Edits to a minibinder against a CHAD domain-containing protein

The starting design was a 69-residue helical minibinder that laid its third and fourth helices against a mostly helical surface of a CHAD domain-containing protein from Hyphomicrobiales.

Target sequence: MTDADIAPFDPIARFEQAAEDARAAEDAYRREAAERIDTLAQARSRAFRRLNLLRRASTTIAAAEEPGEAIARVRLGIAQSLGWDEIGPRQELVLTRLTPVLEALQAAMADDGGAPDAVQDALTVFEDWYGAETGSDFYALFDRYMPETPRVDF

Starting design: SDDLDALLDDPEAAYDYIKSALSNNSKISPEFKKAAKFVLKLLKQYLSKGKLGLVIFFIRMIIRILRNK

Structure prediction before any mutation:
């Protein structure tokens, strides 16, 4: 066994390597944490937009004198919020697919109405359809057409 | 999660919980505070009409936003 087979012990080099490993681990953790924070922020924004959609719809439904008028008014309000000056076939399809959500909400608000779980179920159906059809999140439309609306932060 | 179930058994307590959380948390965005306050006003009308399921539905949505899930 020659001296070339025995690596010299260098405690400074070992300390510097440990410090570099710790720095690299901290950087990786910070990067992963930033990605998780962004994911949570997007989920919060979606939840806020969903709440606001249902709040605005509930307010309009509660104010309407006739059930059929309520749904039509909510559809118009949504179109206005999205900046849809004219309703083409694509916009009409989206509003038609959203209508079961509005009907479920209206039923839940009625004195002998339906279960609130039906609202969540209809929302899931609509949201899944929109995502599959467009590759986008429906609630991002509100950011695009109402750019002065701030991001939802907690 | 067990705290949420207890709140859902008492809608008046859940209402007060949300009001307090909105007042005591400075990190909640003004836009969310405004929307949540409007929902709470709407819920008072339906709570007095006995629409407990609807009130619980909206309360659950608000609490999930407040708790990040």
């Amino acid at each position: 066994m020659t001296d070339a087979d025995i690596a010299p012990f260098d405690p400074i080099a070992r300390f510097e390597q440990a410090a570099e490993d710790a720095r690299a681990a901290e950087d990786a953790y910070r990067r992963e944490a930033a990605e998780r924070i962004d994911t949570l922020a997007q989920a919060r924004s979606r939840a806020f937009r969903r709440l606001n959609l249902l709040r605005r719809a509930s307010t309009t439904i509660a104010a309407a004198e006739e059930p059929g008028e309520a749904i039509a008014r909510v559809r118009l309000g949504i179109a206005q919020s999205l900046g849809w000056d004219e309703i083409g076939p694509r916009q009409e399809l989206v509003l038609t697919r959203l209508t079961p959500v509005l009907e479920a909400l209206q039923a839940a608000m009625a004195d002998d109405g339906g279960a609130p779980d039906a609202v969540q179920d209809a929302l899931t159906v609509f949201e899944d359809w929109y995502g599959a059809e467009t590759g986008s999140d429906f609630y991002a439309l509100f950011d695009r057409y109402m750019p002065e609306t701030p991001r939802v932060d907690f | 999660s067990d705290d949420l179930d207890a709140l859902l058994d008492d809608p008046e307590a859940a209402y007060d919980y949300i009001k307090s959380a909105l007042s005591n948390n400075s990190k909640i965005s003004p836009e969310f505070k405004k929307a949540a306050k409007f929902v709470l006003k709407l819920l008072k009308q339906y709570l007095s009409k006995g629409k407990l399921g609807l009130v619980i539905f909206f309360i659950r949505m608000i609490i999930r936003i407040l708790r990040n899930k």

All structures and changes in binding described here were computed, and none was checked by experiment.

On binder helix 3, F32 and A35 rested against target F48, while F38 and V39 met target R55. On helix 4, F58, M61, I62 and I65 gathered around target L51, binder L54 touched target A108 and M109, and F57 lay against target L54, P116 and V119. Hydrogen bonds flanked this nonpolar patch, from binder K51 to the backbone of target A110 and from binder N68 to target R44.

The first design combined Y46V, K51Y and M61L, and predicted affinity decreased sharply. No reliable bound structure emerged, so the cause was uncertain. Binder Y46 had only grazed target M109, but the other edits replaced the lysine bonded to target A110 and the flexible methionine fitted against target R50, L51 and L54.

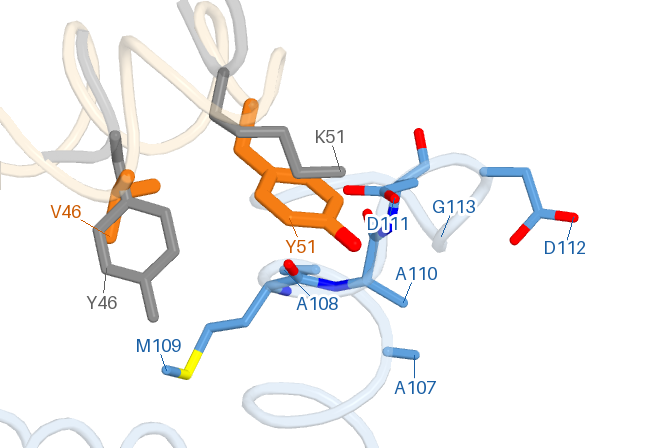
K51Y and Y46V beside target M109, A110 and D111, with old side chains in gray, new ones in orange and target residues in blue. Only one of the repeated predictions is pictured each time, with dashes for its possible hydrogen bonds; some don't hold up in repeat predictions, and the text doesn't count them.

With E31Q and F32L, predicted affinity fell far below that of the start, and the binder could not be placed with confidence. Binder E31 had hardly reached the target, whereas F32 had leaned on target F48. Loss of that aromatic pairing was a plausible cause, although the edits were not separated.

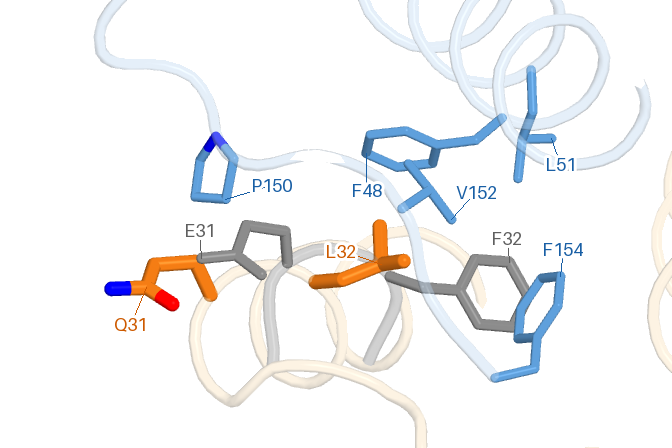
F32L and E31Q near target F48, L51 and P150.

A design carrying A6E, G53F and N68K also showed a large decrease in predicted affinity, with no dependable pose. Binder A6 had made no lasting target contact. A phenyl ring in place of G53 may have crowded target P116, or the lysine may have disrupted the hydrogen bond to target R44 by bringing like charges together.

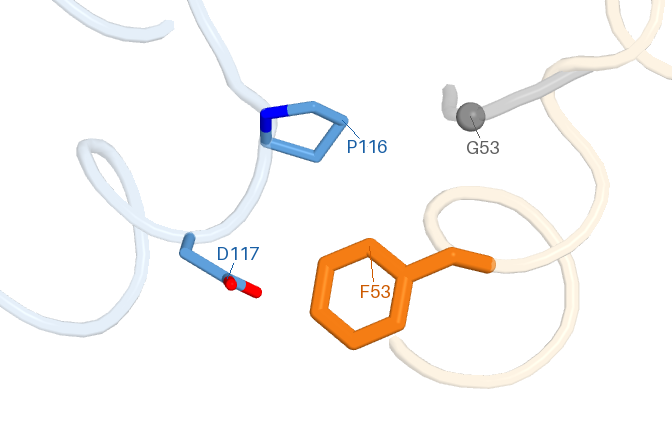
G53F beside target P116 and D117.

L54F alone decreased predicted affinity and left the binding geometry uncertain. The binder's leucine had nestled against target A108 and M109, where a larger, rigid ring probably fitted less well despite being nonpolar.

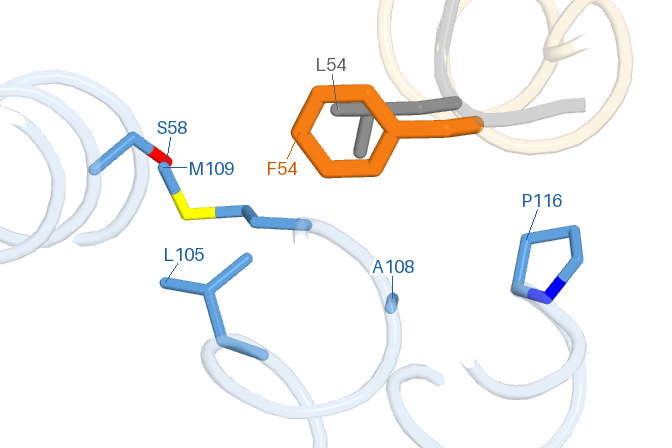
L54F among target L105, A108, M109 and P116.

At the same position, L54S caused a large decrease in predicted affinity, again without a trustworthy pose. Serine is short and polar, and presumably could not cover the nonpolar surface of target A108 and M109 as leucine had.

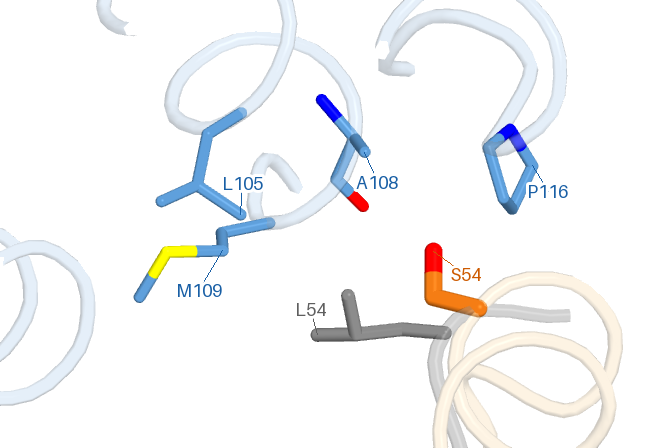
L54S near target A108, M109 and P116.

The single edit I28N lowered predicted affinity steeply. This binder loop residue had no persistent contact with the target, and the variant gave no reliable complex, so contacts did not explain the result. The isoleucine may have supported the binder's own fold.

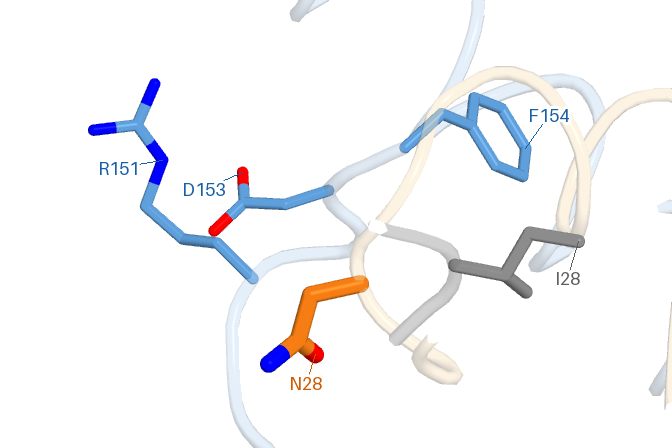
I28N with target R151, D153 and F154.

When F38D, L54I and M61W were made together, predicted affinity decreased greatly, and the start remained the best design so far. The bound arrangement was unresolved. The edits removed a ring from target R55, changed the branching beside target A108 and M109, and added bulk where methionine had met target R50, L51 and L54. Their effects could not be told apart.

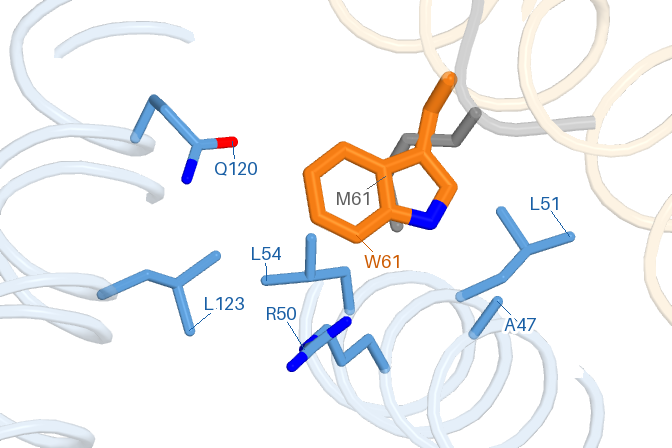
M61W near target R50, L51 and L54.

The next design combined K27R, A35L and N68L, and predicted affinity increased sharply. Binder A35 had touched only target F48, but leucine also reached L51, N52, R55 and P150, apparently filling space that the methyl group had left open. Binder L68 lay against target A43 and R44 and hydrogen-bonded to R44 through its backbone, while position 27 made no steady contact before or after. Elsewhere, binder E31 settled against target F48, and I62 drew back from target L51. The contacts made A35L a likely contributor, though it was not tested alone. All three edits were carried forward.

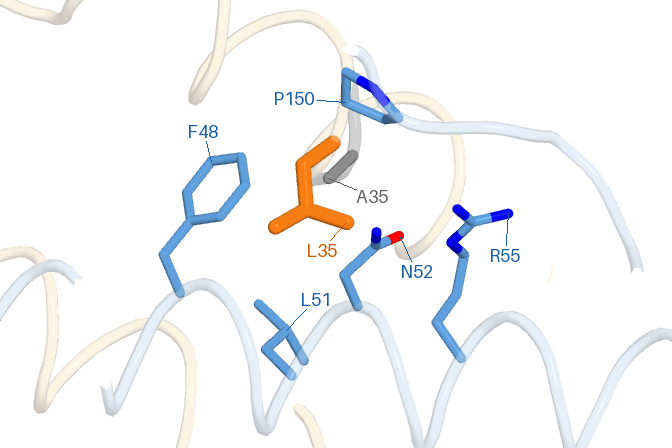
A35L among target F48, L51, N52, R55 and P150.

Adding F38D and G53K increased predicted affinity further, and this became the best design so far. Binder K53 rested on target P116, which glycine had scarcely reached, and the hydrocarbon part of a lysine can suit a proline ring. Binder F38 had by then been touching target R55, P150 and V152, whereas aspartate only brushed R55, and binder F57 lost a contact with target Q120. The new packing, or attraction between aspartate and arginine, may have outweighed these losses.

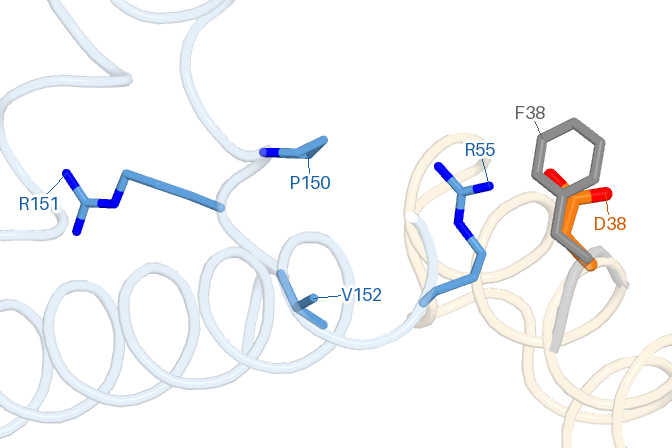
F38D near target R55, P150 and V152.

On that background, L54R brought a large decrease in predicted affinity. No convincing pose was found, but a long, charged side chain seemed poorly matched to target A108 and M109. Like the phenylalanine and serine variants, it suggested a site sensitive to both shape and polarity.

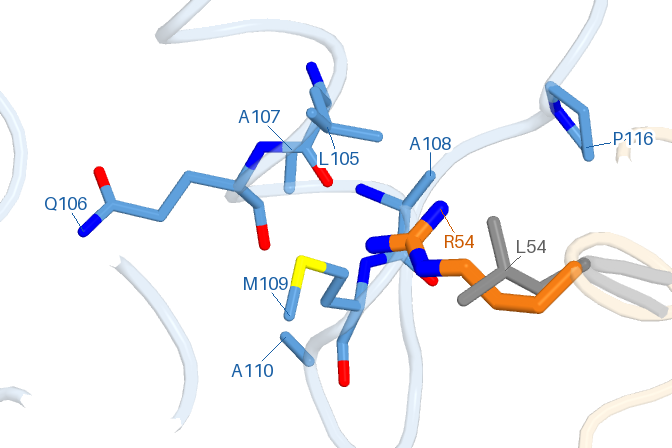
L54R beside target L105, A108 and M109.

The pair F32Y and L35Q decreased predicted affinity. Binder Y32 kept the contact with target F48 and added a hydrogen bond to target S45. Binder Q35, however, retained only target N52, giving up F48, L51 and R55. The lost nonpolar packing probably cost more than the hydrogen bond and small shifts elsewhere returned.

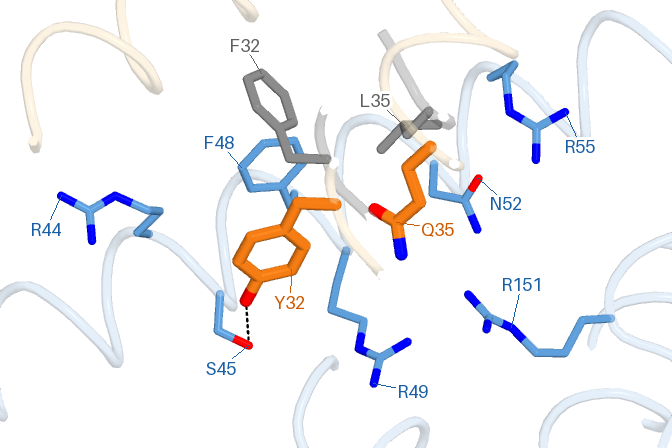
L35Q and F32Y near target S45, F48, N52 and R55.

With L68N and K69R, predicted affinity was essentially unchanged, and the edits were not kept. Binder N68 only skimmed target R44, without the leucine's packing or backbone hydrogen bond, and R69 lacked the backbone bond that K69 had made to R44. These terminal contacts appeared to matter little, unless the two edits offset each other.

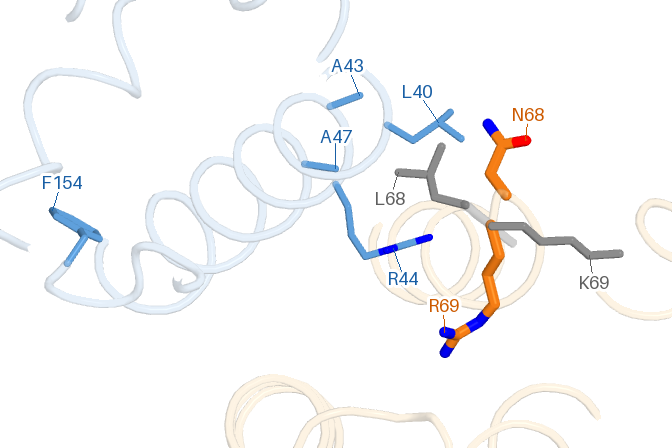
L68N and K69R beside target A43 and R44.

Restoring three starting residues through L35A, K53G and L68N decreased predicted affinity greatly. Binder A35 again reached only target F48, G53 lost most of the contact with target P116, and N68 touched target R44 but not A43. A new salt bridge between binder D38 and target R55 did not make up the difference. Because L68N had been tolerated alongside K69R, positions 35 and 53 were the likelier sources of the loss.

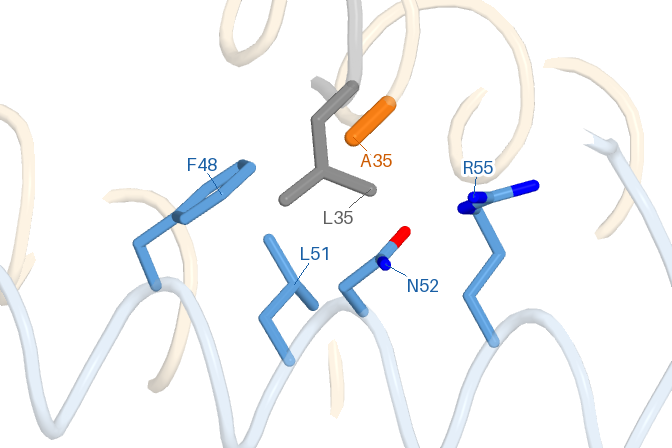
L35A with target F48, L51, N52 and R55.

A design with F32Y, L42E and F57P had far lower predicted affinity than the best design so far and no well-defined pose. Besides altering the ring against target F48, it put a charge where binder L42 had leaned on target R55, and removed the ring covering target L54, P116 and V119. Proline may also have distorted helix 4, but no single edit could be blamed.

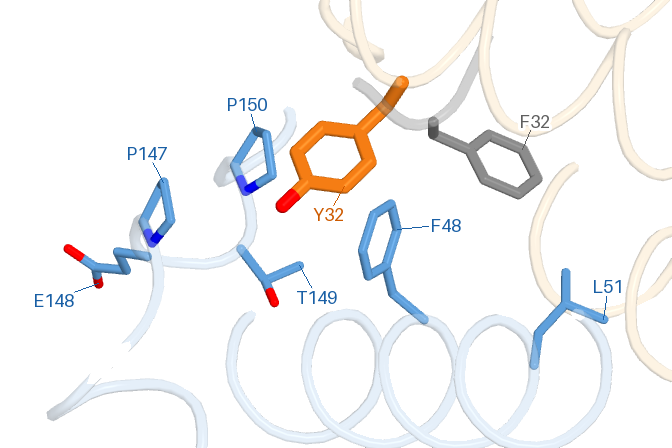
F32Y near target F48, L51 and P150.

Combining L54Q, F58L and I62L likewise produced a large decrease in predicted affinity, with the binder's placement in doubt. Binder I62 had been only marginally in contact with target L51. More probable causes were the polar amide facing target A108 and M109 and the loss of the F58 ring from target L51 and L54.

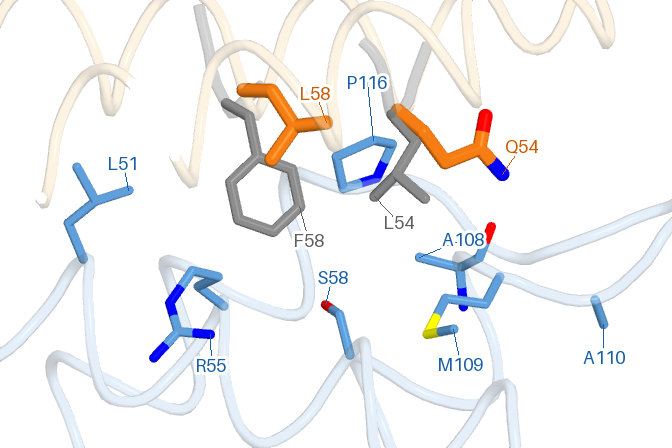
L54Q and F58L near target L51, R55, A108 and M109.

K69Q, at the binder's C terminus, increased predicted affinity and was kept. The lysine's backbone had hydrogen-bonded to target R44, whereas glutamine made only glancing contact, and binder E31 also lost its contact with target P150. The contacts therefore did not explain the gain. Removing a positive charge near R44 may have eased repulsion, consistent with the lack of improvement in the design containing K69R.

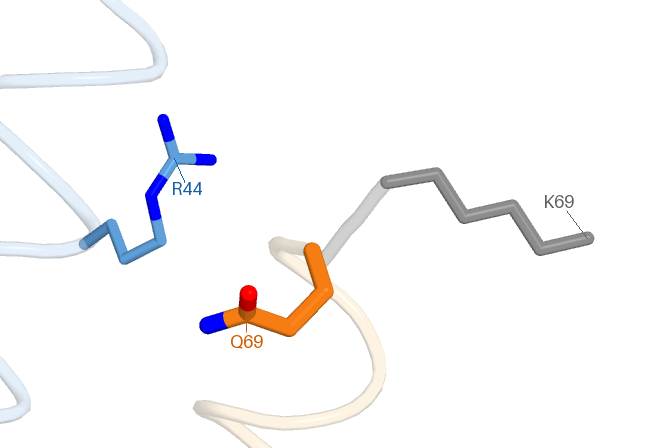
K69Q beside target R44.

This design was the best overall. It carried K27R, A35L, F38D, G53K, N68L and K69Q, had a confidently modelled interface, and far exceeded the start in predicted affinity.

Final design: SDDLDALLDDPEAAYDYIKSALSNNSRISPEFKKLAKDVLKLLKQYLSKGKLKLVIFFIRMIIRILRLQ

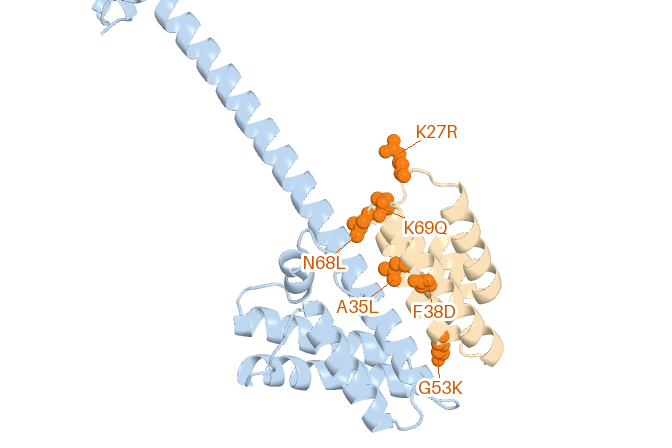
The final complex, with the target in pale blue, the binder in pale orange and side chains that differ from the start as orange spheres.

Overall, the predictions favored a binder that covered the surface from target F48 and L51 to M109 and P116 with closely fitting nonpolar side chains. On binder helix 3, this meant an aromatic residue at 32 against target F48, leucine at 35 spanning F48 to R55, and aliphatic residues at 39 and 42 along R55. On helix 4, it meant leucine at 54 against target A108 and M109, with F57, F58, M61 and I65 covering the adjoining surface. The evidence was most direct for binder position 54, since the other positions were changed only in combination or not at all.

At the edges, the predictions favored lysine at binder position 53 beside target P116, in combination with aspartate at 38, and neutral glutamine at 69 near target R44. They disfavored aromatic, polar or charged replacements for binder L54, asparagine in place of the loop residue I28, and designs that included a small or polar residue at 35 or proline at 57. An added hydrogen bond or salt bridge did not preserve predicted affinity when central packing was lost.